One tyrosine stands out on this target: it sits on a helix, three positions ahead of a run of four lysines, and offers a broad aromatic face beside a dense patch of positive charge. The target is a bacterial protein of the YlxR family, and the sequence here may be only one domain of it. The binder is a small helical protein of 92 residues. The structures and the binding outcomes below are all computed, not measured, and any of them could be wrong.

Target sequence: MERTCLVTKTKAHPSALLRFTVQNGQLVFDETFKASGRGGYVLKDKVALEKLPKLAGKIAYFLKKKKVEVSLDELEKVKAQALIN

Starting binder: NEEDEEDSPEEVKLADEFFNTLVLAIDSVEDPKKSKEYFNKLRKIIKKLPRKKRERLLNGAELTYRVLIQMGYPKKQVEQAKKVVNLIKELI

Folding the sequences together gives this model.
């Protein structure tokens, strides 16, 4: 059940990770881990989360999706996760 | 859908290296010598990938560029991301 963090390459249990997927062309933070499709994972670590905006393209690349967008609301969810961790 | 195409181990390594170097290029905006070194590295990585994979790098770099704008990053860092987008377009 471990998954690899796209930023740090560290393997971790899903409870220590954020999951991202693409739904209808939008990069979404999949809080419940129930969204369909390929998932990308990032460690709930302050350093990793602070790099995340600059690595949005990396996430999209490894999710193998074209024409991905992201909303401000989703970006705010990511920022909130960085403050908690 | 070509989005299901698997990368070879070498292509995974190159794409990972590309995006990590993209971050360094953005972060080095105040250091022209380092920035030039990172752009040279990005150019070399792009050239090692087939055109289809270069197009996927472009899509990723464009997303990073848009996200930095949306999150209000400093203009100079946003422009570094745009320069990477343009570099990929030049080499497609």
């Amino acid at each position: 059940m471990e998954r690899t963090c796209l930023v740090t390459k560290t393997k971790a249990h899903p409870s220590a990770l954020l999951r991202f997927t693409v739904q209808n062309g939008q990069l979404v933070f999949d809080e419940t881990f129930k969204a369909s499709g390929r998932g990308g994972y990032v460690l709930k670590d302050k350093v990793a989360l602070e790099k995340l905006p600059k690595l949005a393209g990396k996430i999209a690349y490894f999710l193998k999706k074209k024409k991905v967008e992201v909303s401000l609301d989703e970006l705010e969810k990511v920022k909130a996760q960085a403050l908690i961790n | 859908n070509e989005e299901d195409e698997e990368d070879s181990p070498e292509e995974v390594k190159l794409a990972d290296e590309f995006f990590n170097t993209l971050v360094l290029a953005i972060d080095s905006v105040e250091d022209p010598k380092k920035s030039k070194e990172y752009f040279n590295k990005l150019r070399k990585i792009i050239k090692k990938l087939p055109r289809k994979k270069r197009e996927r790098l472009l899509n990723g770099a464009e997303l990073t560029y848009r996200v930095l704008i949306q999150m209000g990053y400093p203009k100079k860092q946003v422009e570094q991301a745009k320069k990477v987008v343009n570099l990929i377009k030049e080499l497609i």

The tyrosine is the target's Y61. In the starting model, the binder's A15 and F19 from helix 1 and R56 and L57 from helix 3 gather around it. Further along helix 3, L63, V67, L68 and M71 cover a greasy strip that includes the target's P53, A56 and L75. Around these sit charged pairs: the binder's D16 with the target's K9 and K58, D27 with K54, E6 with K64, and R66 with E69. This design is the first template. Each round tries one or two substitutions on the template, and a round that improves the prediction supplies the next one.

Can E3P/L68I, one substitution in the leading loop and one in helix 3, be regarded as beneficial for engagement of the target? No, the pair is predicted to be inconsequential, and the template stays. E3 only grazes the target's K64, and P3 loses even that. I68 rests against P53 and K54 just as L68 does, probably because the two side chains are similar in size and equally greasy.

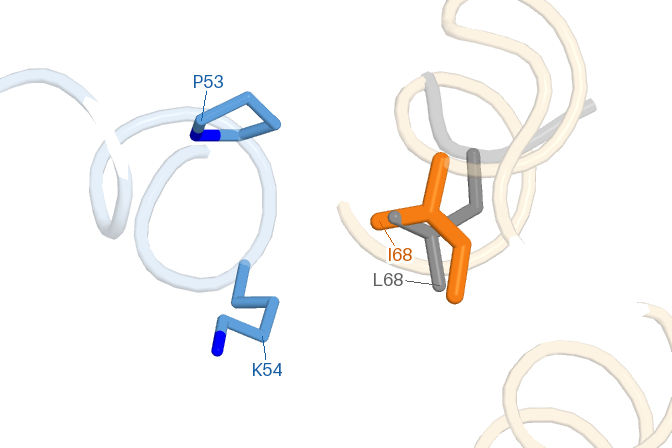
Close-up of L68I, with the old side chain in gray, the new one in orange and the target's P53 and K54 in blue. Here and below, any dashes link polar atoms that lie close in one sampled model; the discussion ignores those that don't recur across predictions.

Does E5Q/L22D, in the leading loop and helix 1, weaken or strengthen binding to the target? Neither; the prediction holds steady and the template is kept. E5 hydrogen-bonds to the target's K64 through its backbone, while Q5 is merely near that lysine. L22 sits at the fringe of K54, and D22 has no lasting contact. Perhaps neither side chain has much at stake here.

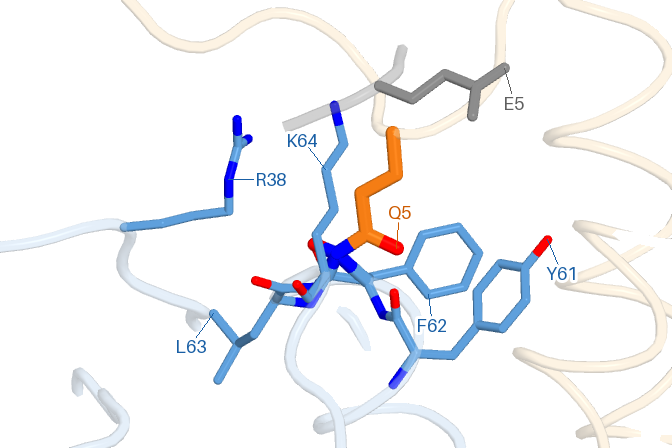
Close-up of E5Q, with the old binder laid onto the new pose and the target's R38, Y61, F62, L63 and K64 shown.

How does E2K, near the start of the binder, look for binding? Unremarkable, with predicted binding unchanged, so the template stands. E2 has only a marginal contact with the target's K66, and K2 has none that lasts. A positive side chain is a poor match for a lysine, but so little contact exists at this position that the mismatch may hardly count.

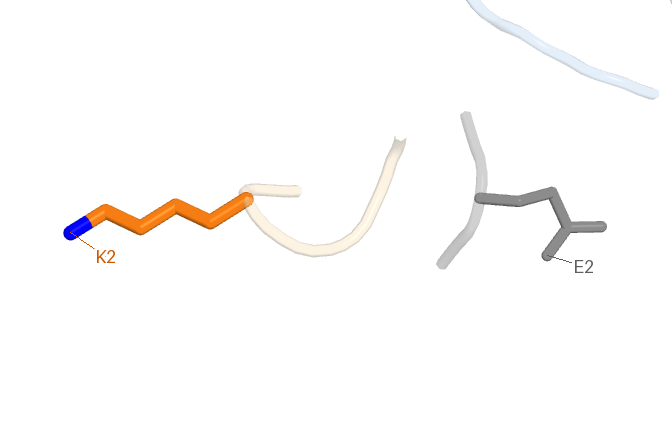
Close-up of E2K, with the old binder laid onto the new pose and no target residue near enough to be drawn.

Can D27W/N59Q, in helices 1 and 3, be regarded as beneficial? No, it is predicted to be inconsequential, and neither substitution is carried forward. D27 gives up its salt bridge with the target's K54, and W27 leans on K51 instead. The side chain of Q59 hydrogen-bonds to the backbone of K67, where N59 has only a glancing contact. Elsewhere, the salt bridges from E6 to K64 and from D16 to K9 disappear. Gains and losses may roughly cancel, but the pair cannot be split into separate effects.

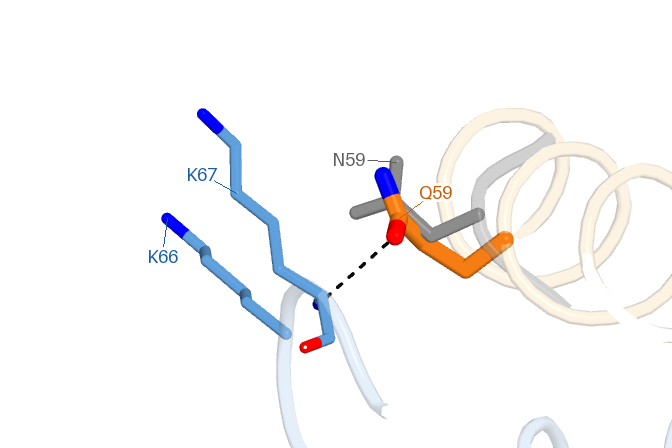
Close-up of N59Q, with the target's K66 and K67 shown.

Does I26D, in helix 1, weaken or strengthen binding? Neither; it is predicted to be steady, and the template keeps I26. The isoleucine lies against the target's K54. D26 stays against the same lysine and adds a salt bridge to it, while E6 loses its own with K64. The new pairing of opposite charges may make up for the greasy surface given away.

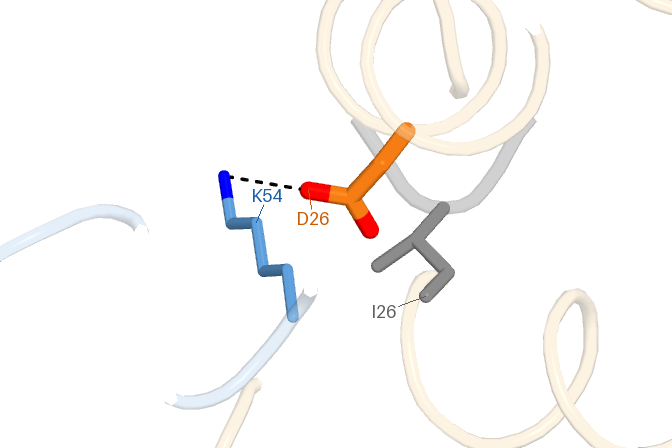
Close-up of I26D, with the target's K54 shown.

How does D16Y/V67M, in helices 1 and 3, look for binding? Poor; predicted binding deteriorates, and the template is retained. D16 forms salt bridges with the target's K9 and K58. Y16 still lies against both lysines and reaches F62 too, but it carries no charge to pair with them. M67 keeps V67's contacts with P53, A56 and L75 and adds V70. The lost negative charge is a plausible cause, though this round alone cannot separate the two substitutions.

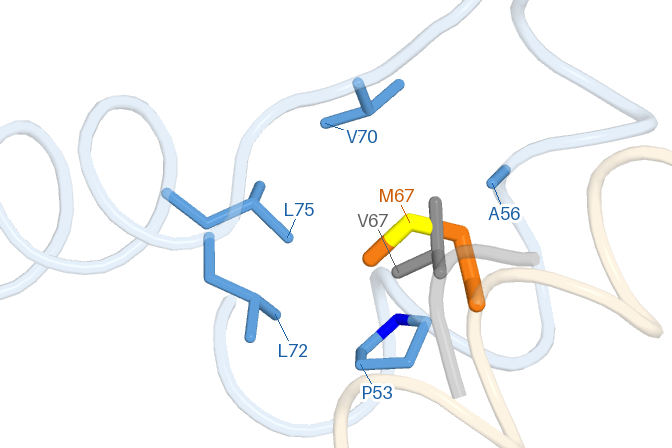
Close-up of V67M, with the target's P53, A56, V70, L72 and L75 shown.

Can Y73D, in the loop after helix 3, be regarded as beneficial? No, it is predicted to be inconsequential, and Y73 stays in the template. The tyrosine covers part of the target's P53 and K54, whereas D73 only brushes K54. The neighbouring L68 and M71 also lose their hold on P53. An acidic group near a lysine may offset some of that lost packing.

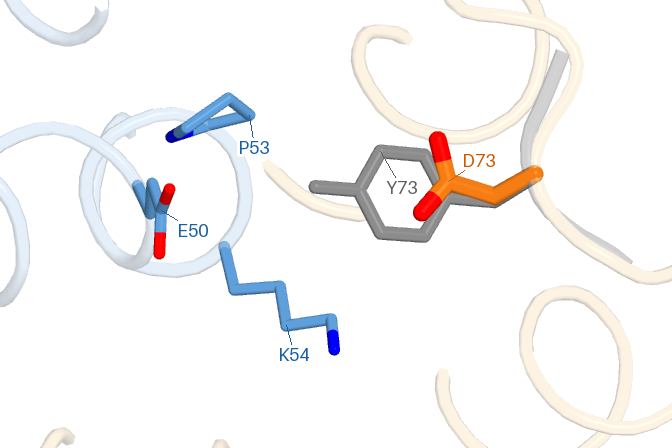
Close-up of Y73D, with the target's E50, P53 and K54 shown.

Does E5Y, back in the leading loop, weaken or strengthen binding? Neither; the prediction is steady, and E5 remains. The backbone hydrogen bond to the target's K64 is gone, but the ring of Y5 now rests on that same lysine. Nearby, the side chain of N59 picks up a hydrogen bond to the backbone of K66. One kind of contact seems to stand in for another.

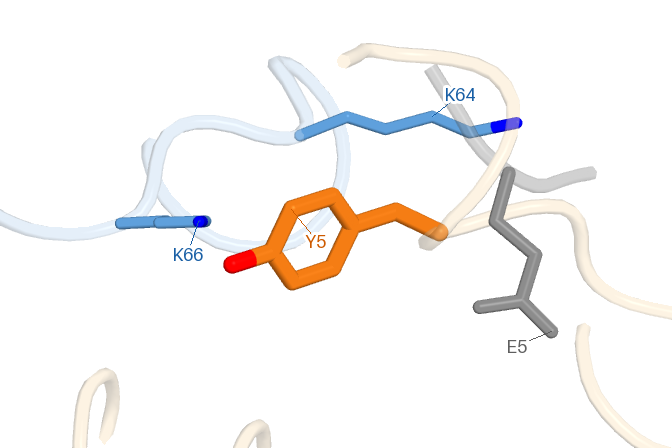
Close-up of E5Y, with the target's K64 and K66 shown.

How does T64D, in the middle of helix 3, look for binding? Unremarkable, with predicted binding unchanged and the template left alone. The side chain of T64 hydrogen-bonds to the backbone of the target's K54 and G57. D64 bonds to the backbone of A56 and G57 instead and still lies against K54. Both side chains are small and polar, which may be why the swap is tolerated, even though L68 loses its contacts with P53 and K54.

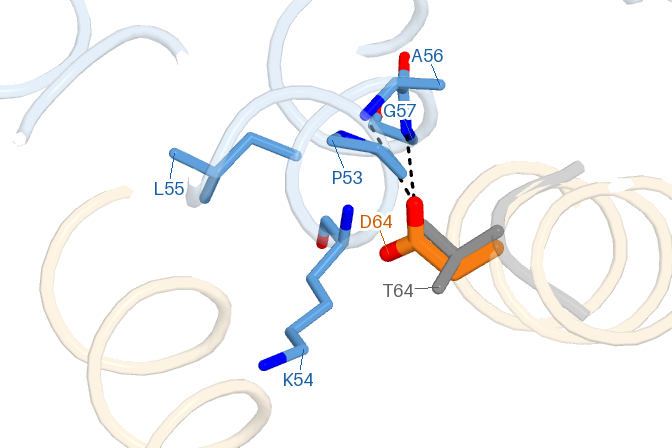
Close-up of T64D, with the target's P53, K54, L55, A56 and G57 shown.

Can E5R, which reverses the charge at this loop position, be regarded as beneficial? No, it is predicted to be inconsequential, and it is not adopted. R5 keeps the hydrogen bond to the target's K64, because that bond comes from the binder's backbone and not from the side chain. This probably explains why so large a change in charge matters so little.

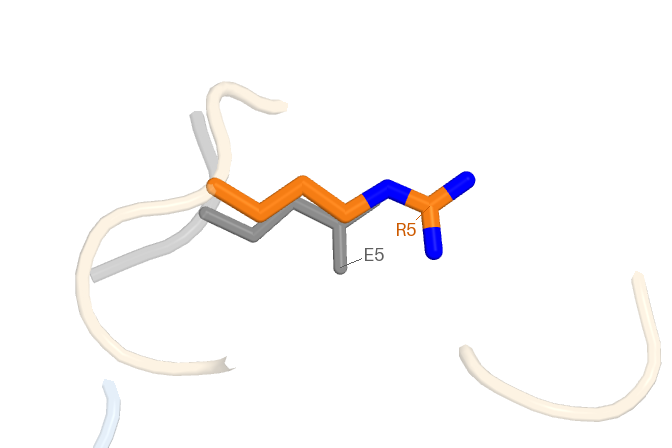
Close-up of E5R, with no target residue near enough to be drawn.

Does D16L, in helix 1, weaken or strengthen binding? It weakens it, according to the prediction, so D16 stays in the template. The salt bridges to the target's K9 and K58 vanish, and L16 settles against F62 instead. N59 and V67 gain contacts elsewhere without rescuing the design. Leucine cannot answer a positive charge, which is the likely reason. This substitution comes alone, so it also lends weight to the same suspicion about D16Y.

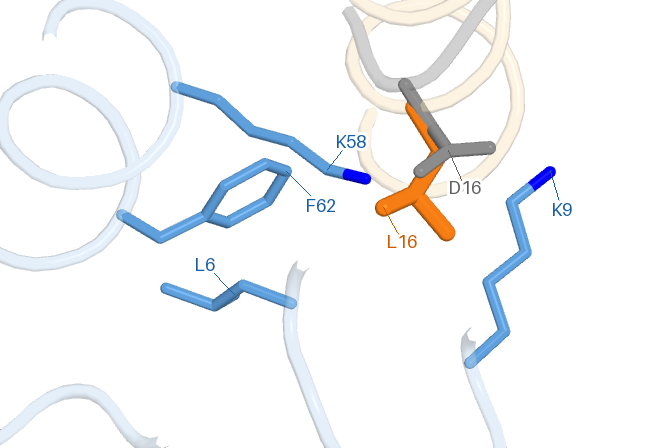
Close-up of D16L, with the target's L6, K9, K58 and F62 shown.

How does E6R/R56N, in the leading loop and helix 3, look for binding? Unremarkable, with no predicted change, and the template stays put. E6 loses its salt bridge with the target's K64, and R6 finds no lasting partner. N56 still lies against Y61 but drops the side-chain hydrogen bond that R56 makes to that residue's backbone. Meanwhile the binder's D7 forms a salt bridge with K64, perhaps covering for E6.

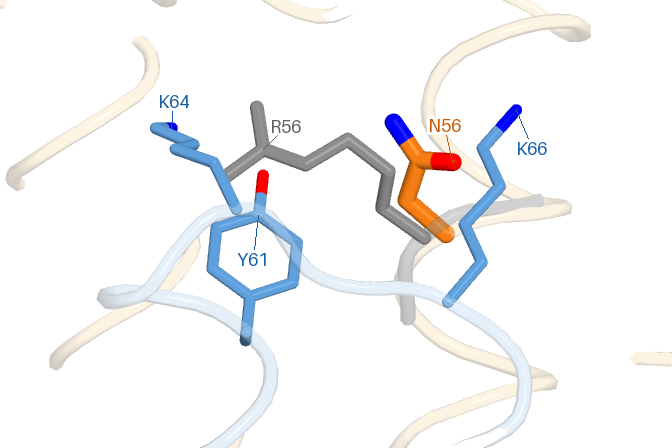
Close-up of R56N, with the target's Y61, K64 and K66 shown.

Can R56H, at the same helix 3 position, be regarded as beneficial? No, it is predicted to be inconsequential, and R56 is kept. H56 stays against the target's Y61, again without the hydrogen bond to its backbone. K64 exchanges one acidic partner for another, E6 for D7. Contact with the tyrosine ring may be enough at this position, since histidine and asparagine both retain it.

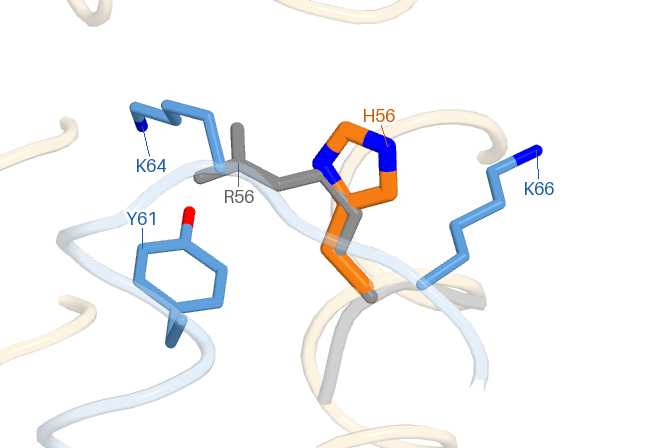
Close-up of R56H, with the target's Y61, K64 and K66 shown.

Does N59D, near the end of helix 3 that faces the lysine run, weaken or strengthen binding? It strengthens it, by a plain margin in the prediction, and D59 enters the template. Its direct contacts hardly change: N59 and D59 both sit only at the edge of the target's K66 and K67. D7 gains a salt bridge with K64, while M71 loses touch with K79. A likely reason is charge, since a negative group among lysines can be favorable even without close contact.

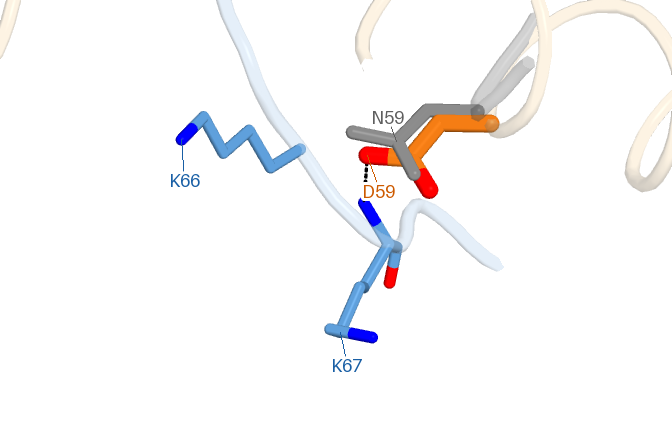
Close-up of N59D, with the target's K66 and K67 shown.

How does R66Q, in helix 3 of the new template, look for binding? Unremarkable, with predicted binding unchanged, so R66 remains. The arginine's side chain hydrogen-bonds to the backbone of the target's V68 and forms a salt bridge with E69. Q66 does neither, and E6 also loses a salt bridge with R38. The contacts alone do not explain why so much can go at so little predicted cost.

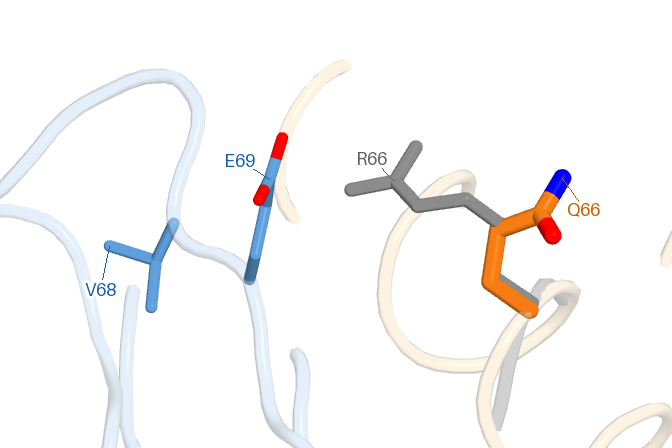
Close-up of R66Q, with the target's V68 and E69 shown.

Can D59W, which replaces the newly adopted aspartate, be regarded as beneficial? No, it is predicted to be detrimental, and D59 stays. W59 actually touches more of the target, lying against both K66 and K67 where D59 only skirts them. Yet it brings no negative charge to this positive patch, and that is probably what costs it.

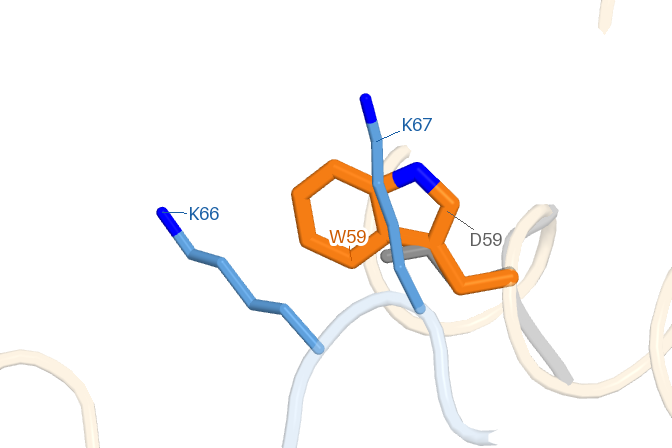
Close-up of D59W, with the target's K66 and K67 shown.

Does R66K, a swap of one positive side chain for another, weaken or strengthen binding? Neither; it is predicted to be steady, and the template is unchanged. K66 keeps the salt bridge with the target's E69 but loses the hydrogen bond to the backbone of V68. Keeping the charge may help, but R66Q holds steady without it, so the position simply looks tolerant.

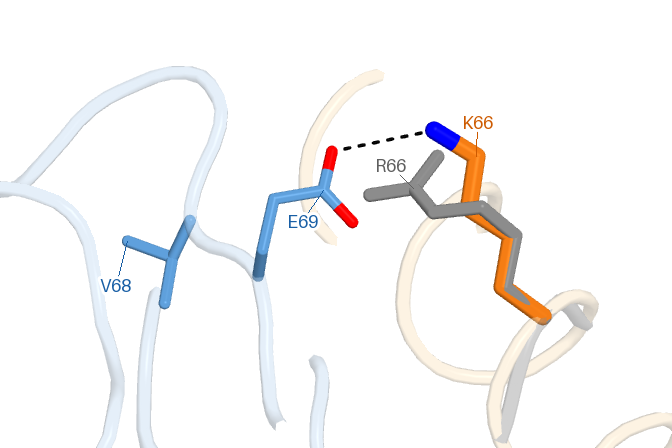
Close-up of R66K, with the target's V68 and E69 shown.

How does V12A/Q70K, in helices 1 and 3, look for binding? Promising: predicted binding improves plainly, and both substitutions join D59 in the template. A12 stays at the margin of the target's F62, as V12 does. The side chain of K70 keeps Q70's hydrogen bond to the backbone of V70 but leaves L75. R56 and D59 now rest against K66, while A15 loses F62. These contacts do not settle where the gain comes from, or which substitution deserves the credit.

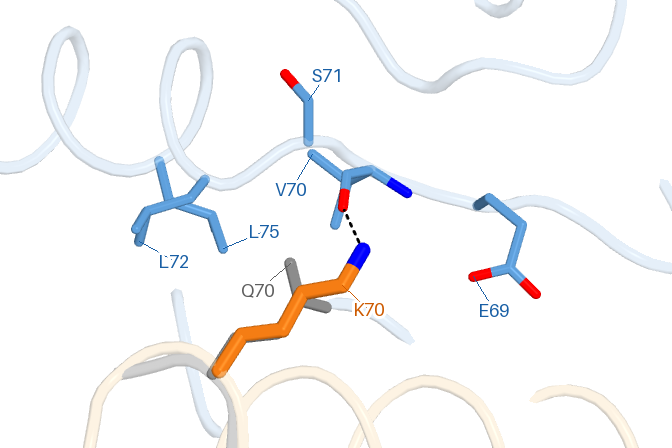
Close-up of Q70K, with the target's E69, V70, S71, L72 and L75 shown.

Can A12S, at the position just changed in helix 1, be regarded as beneficial? No, it is predicted to be inconsequential, and A12 is kept. S12 has the same slight contact with the target's F62. Alanine and serine are both small, and a side chain this far out on the rim probably has little to gain from one added polar group.

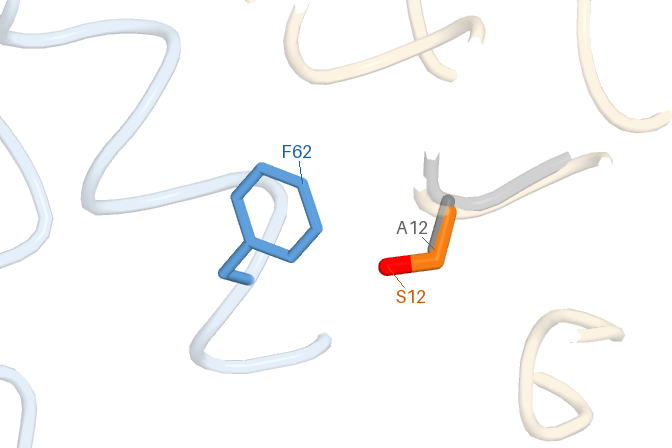
Close-up of A12S, with the target's F62 shown.

The best design is therefore the starting binder with V12A, N59D and Q70K, and it is predicted to bind far better than the start. In its modelled interface, D59 hydrogen-bonds through its side chain to the backbone of the target's K67, and D7 contacts both Y61 and K64.

Final binder: NEEDEEDSPEEAKLADEFFNTLVLAIDSVEDPKKSKEYFNKLRKIIKKLPRKKRERLLDGAELTYRVLIKMGYPKKQVEQAKKVVNLIKELI

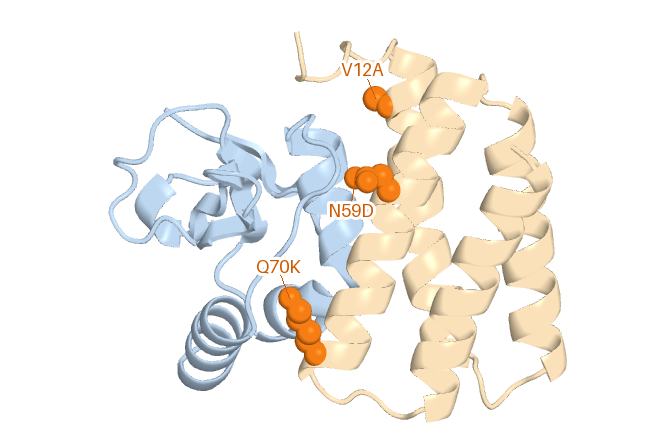
The whole final complex, with the target in pale blue, the binder in pale orange and the side chains that differ from the start as orange spheres.

What does this target want from a binder? Above all, the predictions favor negative charge facing its lysines. Position 16 needs an acidic side chain between K9 and K58: leucine alone is predicted to be worse, and so is tyrosine, though that came with V67M. Position 59, beside K66 and K67, favors aspartate over both asparagine and tryptophan.

The greasy core pairs F19 and L57 with Y61, and L63, V67 and M71 with the strip around P53, A56 and L75. Aliphatic and aromatic side chains suit these surfaces, but most of these positions are never varied, and V67M is never tried alone, so their importance is inferred from contacts.

Other positions look forgiving. Position 5 accepts glutamine, tyrosine or arginine, position 66 accepts glutamine or lysine, and position 56 accepts histidine, or asparagine alongside E6R. Aspartate is tolerated at 26, 64 and 73. Lysine at 70 and alanine at 12 are favored only as a pair, with serine equally acceptable at 12.

The thing to avoid is trading a well-placed acid for a bulky or greasy side chain just because it touches more of the target. W59 gains contact and Y16 reaches an extra residue, yet both designs are predicted to be worse. On a surface this positive, matching charge appears to matter more than adding contact.